The target is a YceI family protein from Weeksellaceae. The site in question brings together part of a strand, a helical stretch and neighboring loops, and the binder is an 88-residue minibinder that meets it mainly with its own strands.

Target sequence: MKSLIVGLFFTFGSLLFGQNITLDKSHARLQFFVTHMTISTVDGKFNEFDVVLNNFDQNDITKSTITVVAQTNSIDTGIEARDNHLKSADFFDVAQYKTIEFKSTSLEKIIGNTYKLNGNLTMSGVTKPITLTLVYNGNSINSANNIKSYGFTIKGTINRSSYEIGKKIPESVIGNDIKILSNLEFTQNKKKK

Starting binder sequence: MSYREVTENVKIKLTVDDENIKLISKPIVLRAIEDGGKLYVTYKAELEDKNGNKLPHKAIAAIDLKTGESEIVFVEEYEPKDVEVELL

Predicted starting complex, target first:
């Protein structure tokens, strides 16, 4: 049977392999690091964020889209007085800008499990294209509940002066290059939207 | 480079204009960087409230080298209501 039916079957099957997987917030972090006075590093994280990973196919993750939303008022550097200043109009201005958002535009294989993650970052009312690195760390099955999980690392560098964050402070005092690191796990039992 | 590290040459005076807070130590300059006509000073000081609770204060002050005017540009630990930093 060399029919159109066989062709339709394969096409239909391909459309069903992409899936939405659910962020496991207990194994997810959104961290950042910045140079302080040229000799040390201030590190922090955002405690409230979400990552939506759509159209995931473990055999071709380049089909995936990724959206990150972080709540600016959840910034946490471990020191309350510093966090309060970072929330002020001198920095993130959380009263005006509630979120930081990244929306992917492409995911391209570099080598092995390492990918170029292109997208638009909106922060402090400014939207700019950026390129991040995504590493797909693989999957595992939790033997206790037989649930499959998928691991990712997203990293890169964001220039704070491009977003006018901390304008009063020159690069020699607090670095302009903000390193980011996000270690993420997702589970296969994602609910439909 | 457009900046100089000048920590050993910098001394400051800290004045706290808050009737509920007193300065109980001389300020310690941790690091100072001159950049663009301003001096950026990271410092610490011990403050105390009216109940005797210790309040460690740490910040970065920017001091305009022409006018002597100062501003706290980054807070790292407890910030009192009103604090002035002067270059000595």
């Amino acid at each position: 049977m060399k029919s159109l039916i066989v062709g339709l079957f394969f096409t239909f099957g391909s459309l069903l392999f992409g899936q939405n997987i659910t962020l496991d917030k207990s194994h997810a972090r959104l961290q950042f690091f910045v140079t302080h006075m040229t000799i040390s590093t201030v590190d922090g994280k955002f405690n409230e964020f979400d990552v939506v990973l759509n159209n995931f196919d473990q055999n071709d993750i380049t089909k995936s889209t990724i959206t990150v939303v972080a709540q600016t008022n959840s910034i946490d550097t471990g020191i309350e007085a510093r966090d309060n200043h970072l929330k002020s109009a001198d920095f993130f201005d959380v009263a005006q800008y509630k979120t930081i958002e990244f929306k992917s535009t492409s995911l391209e294989k570099i080598i092995g499990n390492t990918y170029k993650l292109n997208g638009n970052l909106t922060m402090s009312g400014v939207t700019k294209p950026i390129t991040l690195t995504l590493v797909y760390n693989g999957n595992s099955i939790n033997s206790a509940n037989n649930i499959k999980s998928y691991g990712f690392t997203i990293k890169g560098t964001i220039n704070r002066s491009s977003y006018e964050i901390g304008k009063k402070i020159p690069e020699s005092v607090i670095g302009n290059d903000i390193k980011i690191l996000s270690n993420l796990e997702f589970t296969q039992n994602k609910k439909k939207k | 480079m457009s900046y100089r590290e000048v920590t050993e040459n910098v001394k400051i005076k800290l004045t706290v204009d808050d009737e509920n807070i007193k300065l109980i130590s001389k300020p310690i300059v941790l690091r100072a960087i001159e950049d663009g006509g301003k001096l950026y000073v990271t410092y610490k000081a011990e403050l105390e409230d009216k109940n005797g609770n210790k309040l460690p204060h740490k910040a970065i002050a920017a001091i305009d080298l022409k006018t002597g005017e100062s501003e706290i540009v980054f807070v790292e630990e407890y910030e009192p209501k009103d604090v002035e930093v002067e270059l000595l």

At the outset, the binder lies across three target segments: H36 to I39, A81 to F91, and the loop from K168 to I174. Every structure and outcome here is a computer prediction, based on how a model rates the interface, and none has been measured. Each round alters the current lead, initially the starting design, and is judged against it.

## Round 1: E76K and E77Q

In a binder loop, E76 hydrogen-bonds to target H36, while E77 grazes target I79 and A81. What happens when E76K and E77Q replace both acids?

Result: The calculation disfavors the pair. K76 and Q77 keep the old contacts, but binder Y3 and R31 lose target T38, and R31 also leaves I39. Added positive charge near target R82 may be unwelcome, though neither substitution is tested alone.

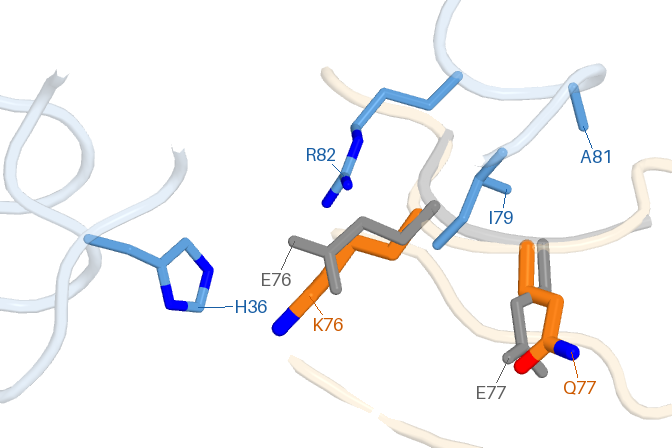
E76K and E77Q beside target H36, I79, A81 and R82, with old side chains gray, new ones orange and target residues blue. Throughout, dashed lines are the polar contacts of just the one model drawn; only those that persist from model to model count as bonds in the text.

## Round 2: R31G

R31, on the binder's third strand, lies against target M37 and I39 and hydrogen-bonds to T38 and the M37 backbone. How does removing its side chain with R31G play out?

Result: It is disfavored. Glycine only brushes M37, and binder Y3 loses target S172. The likely cost is leaving M37 less covered, perhaps along with a more flexible strand.

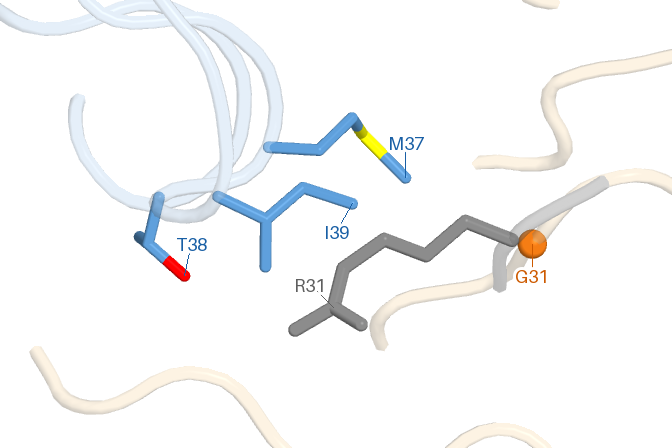
R31G with target M37, T38 and I39.

## Round 3: Y3K and Y78M

Two binder loop tyrosines change: Y3 rests on target T38 and S172, and Y78 just reaches A81. What follows from Y3K with Y78M?

Result: This combination is disfavored by the calculation. K3 keeps S172 but loses T38, and M78 stays at the margin of A81. The loss of either aromatic ring could be responsible.

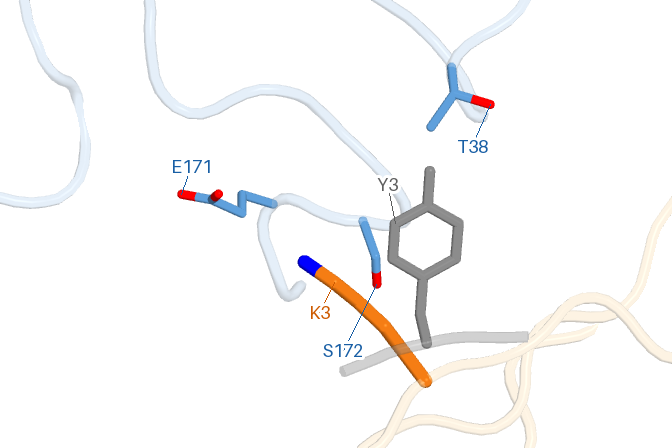
Y3K near target T38, E171 and S172.

## Round 4: R31L

Binder R31 offers target M37, T38 and I39 a mix of packing and hydrogen bonds. What if R31L makes it purely hydrophobic?

Result: The calculation is indifferent, so arginine stays. L31 sits against M37 without the hydrogen bonds. Elsewhere some packing is lost, and binder E76 gains a salt bridge to target R82. Set beside glycine, leucine suggests that covering M37 matters more than the polar bonds.

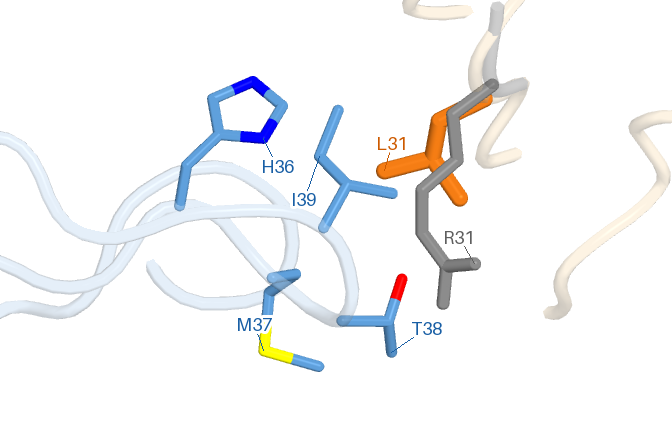
R31L alongside target H36, M37, T38 and I39.

## Round 5: Y78R

Binder Y78 has only a glancing contact with target A81. Does Y78R make a difference?

Result: Arginine is disfavored. It touches A81 just as lightly, so the contacts do not explain the outcome. Tyrosine may help shape its own loop, which would also fit round 3.

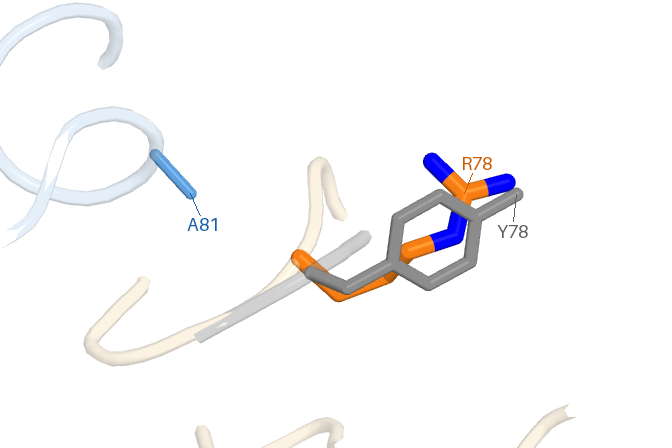
Y78R next to target A81.

## Round 6: F74L

F74, on the binder's sixth strand, nestles among target R82, L86, F91, I169 and I174. How does the smaller side chain of F74L fare in this largely hydrophobic pocket?

Result: It is neither favored nor disfavored, and phenylalanine is retained. L74 packs only against F91, while binder E76 gains a salt bridge to R82. A smaller hydrophobic group seems sufficient, although the new bridge may offset some loss.

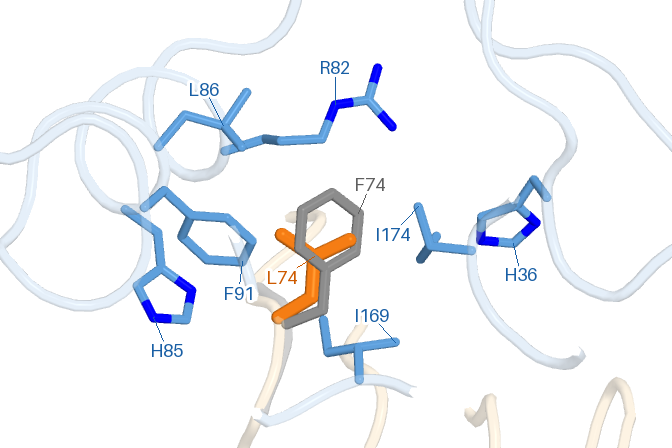
F74L among target R82, L86, F91, I169 and I174.

## Round 7: T42A

On the binder's fourth strand, T42 skims target H36 and M37. What comes of trimming it with T42A?

Result: The prediction is essentially unchanged, and threonine stays. A42 and binder I60 both settle against M37, and binder E76 pairs with target R82. The threonine hydroxyl appears dispensable in this design.

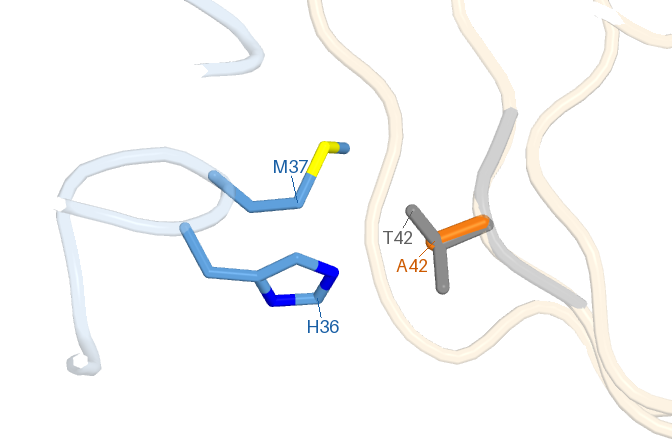
T42A facing target H36 and M37.

## Round 8: A32L and D35W

On the binder's third strand, A32 scarcely meets target M37, while D35 lies against P170 and hydrogen-bonds to S172. What does the added bulk of A32L and D35W do?

Result: The calculation strongly disfavors it. The binder can no longer be placed reliably, so there are no new contacts to read. Tryptophan may crowd the target loop, or leucine may disturb the binder's fold.

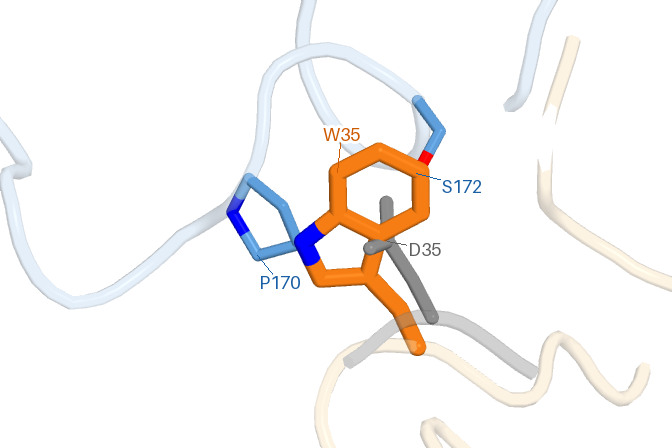
D35W with target P170 and S172.

## Round 9: F74S

Binder F74 occupies the pocket lined by target R82, L86, F91, I169 and I174. How is F74S, with its small polar side chain, received?

Result: Serine is heavily disfavored. It makes only faint contact with target H85, I169 and I174, and binder E71 ends up near the like-charged target D90. Since leucine is tolerated, the probable cause is the loss of hydrophobic filling in the pocket.

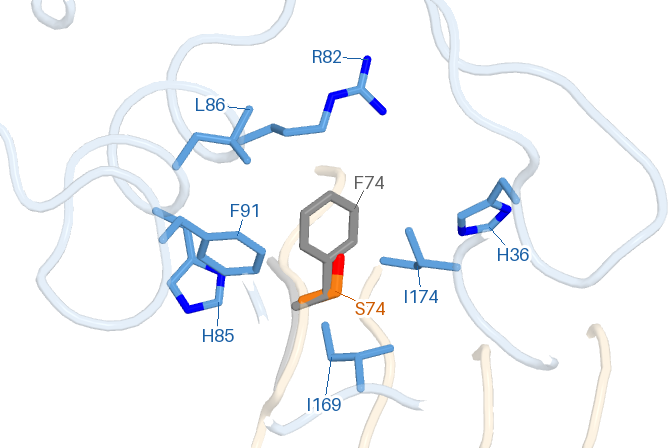
F74S amid target H85, L86, F91, I169 and I174.

## Round 10: E76L and E77D

Binder E76 packs and hydrogen-bonds with target H36, and E77 lies at the edge of target I79 and A81. Where do E76L and E77D take the design?

Result: The pair is favored by the calculation and becomes the current lead. L76 only grazes target H36, I79 and R82, while D77 packs against I79. Binder T42 now packs and hydrogen-bonds with H36, binder I60 reaches target I174, and binder Y3 loses T38. The gain may come from this reseating of the strands, and it cannot be assigned to either substitution alone.

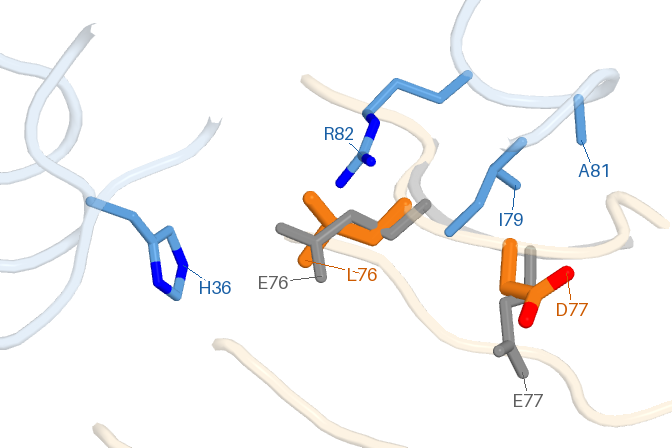
E76L and E77D near target H36, I79, A81 and R82.

## Round 11: V41F and I60L

Binder V41, on the fourth strand, hardly touches target M37, and I60, on the fifth, presses against V173 and I174. What is the effect of V41F with I60L?

Result: They are strongly disfavored, and the model finds no dependable placement for the binder. Both remove beta-branched residues, which suit strands, and phenylalanine adds bulk, so either might distort the sheet.

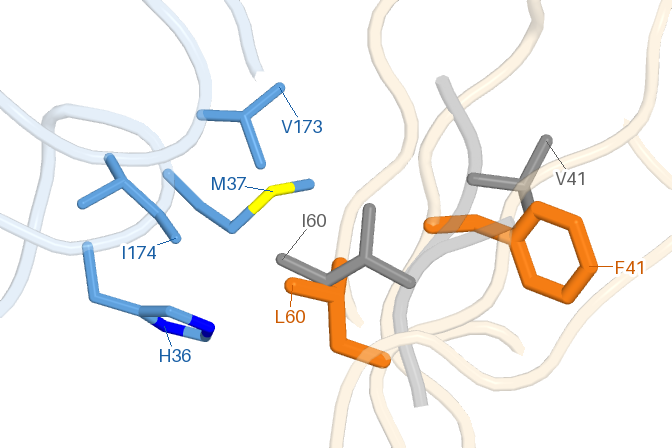
I60L and V41F with target H36, M37, V173 and I174.

## Round 12: F74M

In the current lead, F74 still contacts target R82, L86, F91, I169 and I174. How does the flexible side chain of F74M compare?

Result: The calculation has no clear preference, so F74 remains. Methionine keeps those partners except L86, and binder M1 gains contact with target E171. Together with leucine and serine, this suggests that the pocket needs hydrophobic bulk but can do without an aromatic ring.

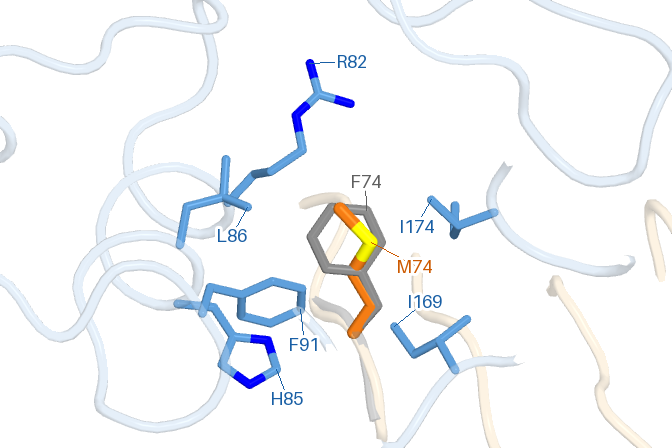
F74M surrounded by target R82, L86, F91, I169 and I174.

## Round 13: E79I

Binder E79 sits in a loop, in marginal contact with target A81. Does exchanging its charge for a branched hydrocarbon, E79I, matter?

Result: The substitution is favored and joins E76L and E77D in the current lead. The isoleucine remains just as peripheral, so the contacts offer no explanation. A change in the loop's charge or preferred shape is one possibility.

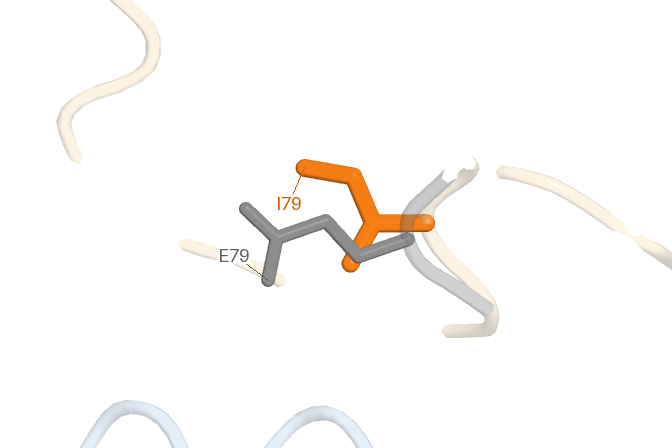
E79I on the binder, with no target residue close enough to be drawn.

## Round 14: T42S and I60S

Binder T42 now hydrogen-bonds to target H36, and I60 leans on V173 and I174. What happens when T42S and I60S put serine at both positions?

Result: The calculation disfavors the change. S42 shifts to target M37, and S60 takes over the hydrogen bond to H36 but gives up the hydrophobic contacts. Binder F74 also loses I169. Lost packing at position 60 is a plausible cause, but T42S may contribute, since T42A was tolerated only in a design where T42 had no bond to H36.

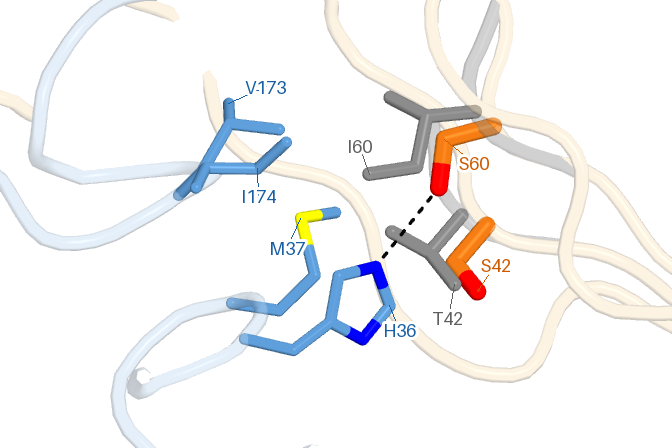
I60S and T42S beside target H36, M37, V173 and I174.

## Round 15: V73F

V73, on the binder's sixth strand, rests against target K168 and I169. What does the larger hydrophobic surface of V73F bring?

Result: It is disfavored by a wide margin. F73 keeps both partners, but binder E71 loses its salt bridge and packing with K168, and binder D35 comes off P170. The ring probably alters how the target loop sits against the binder.

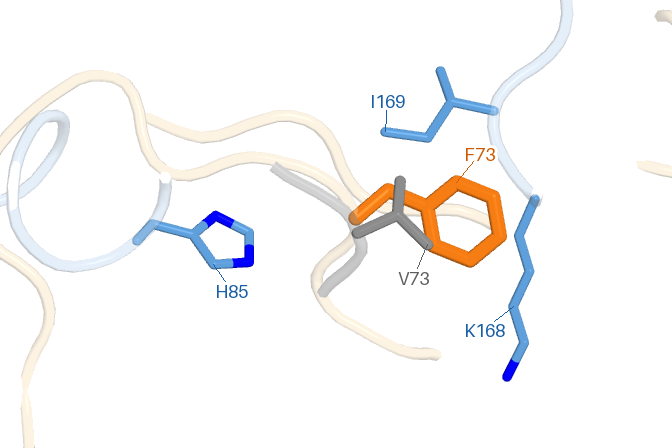
V73F with target H85, K168 and I169.

## Round 16: D35Q and I60V

Binder D35 touches target P170 and hydrogen-bonds to S172, while I60 covers V173 and I174. How do D35Q and I60V fare together?

Result: The two are disfavored by the calculation. Q35 preserves the aspartate's contacts, whereas V60 only brushes target H36, M37 and V173. As in round 14, this points to insufficient reach at position 60, though the lost charge at 35 cannot be excluded.

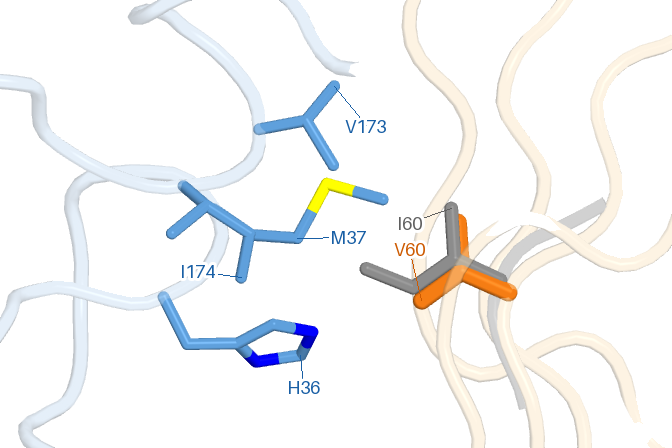
I60V near target H36, M37, V173 and I174.

## Round 17: V73W

Binder V73 presents a compact side chain to target K168 and I169. What if V73W puts an indole there?

Result: The calculation strongly disfavors tryptophan. W73 keeps those contacts and reaches P170, but binder D35 loses P170 and binder T42 loses its hold on H36. New packing around target H36 and M37 does not make up the difference. As with phenylalanine, extra bulk seems to unsettle the surrounding interface.

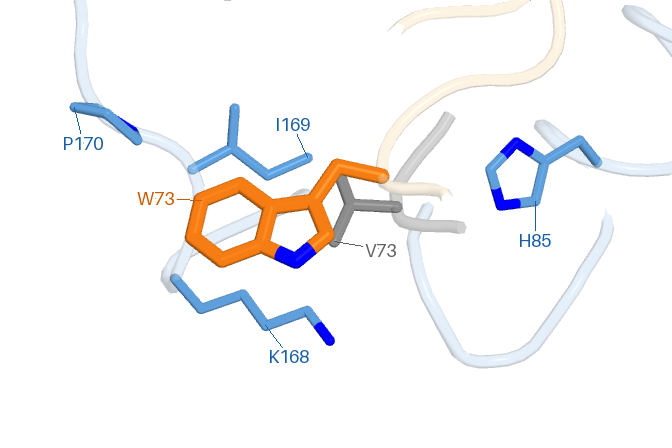
V73W alongside target H85, K168, I169 and P170.

## The final design

The best design is the lead from round 13, carrying E76L, E77D and E79I. The calculation strongly favors it over the start and models its interface with confidence.

Final binder sequence: MSYREVTENVKIKLTVDDENIKLISKPIVLRAIEDGGKLYVTYKAELEDKNGNKLPHKAIAAIDLKTGESEIVFVLDYIPKDVEVELL

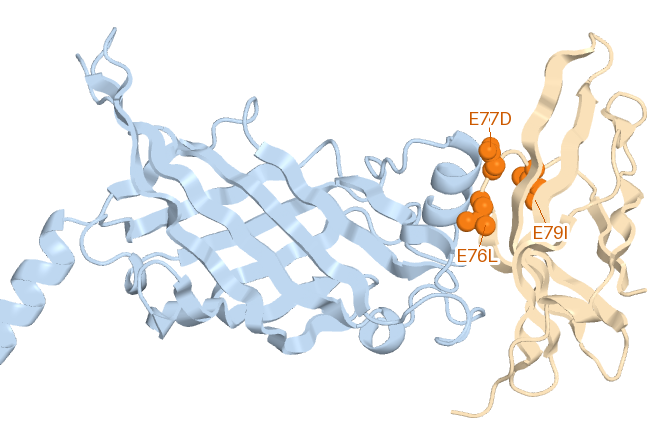
The whole final complex, with the target pale blue, the binder pale orange and the side chains that differ from the start as orange spheres.

## What this target wants

The predictions favor a sheet that brings well-fitted hydrophobic side chains to the target. Binder position 74 needs nonpolar bulk for the pocket around target F91, I169 and I174: phenylalanine, leucine and methionine all serve, while serine does not. Beside it, position 73 does best with compact valine rather than an aromatic ring. Isoleucine at 60 reaches target V173 and I174, and every replacement is disfavored, though each comes with a second substitution. Position 31 appears to need enough side chain to cover target M37, which either arginine or leucine supplies.

Polar contacts frame this core in the final model: binder T42 with target H36, D35 with S172, E71 with K168, and the V75 backbone with H85. In the binder loop that follows, the predictions favor L76 with D77, isoleucine at 79 and a retained Y78, even though most of these hardly meet the target.

The calculations argue against lysine at 76 paired with glutamine at 77, against replacing both Y3 and Y78, and especially against the bulky strand combinations A32L with D35W and V41F with I60L. They favor keeping the fit of the central strands and tuning the loop at their edge.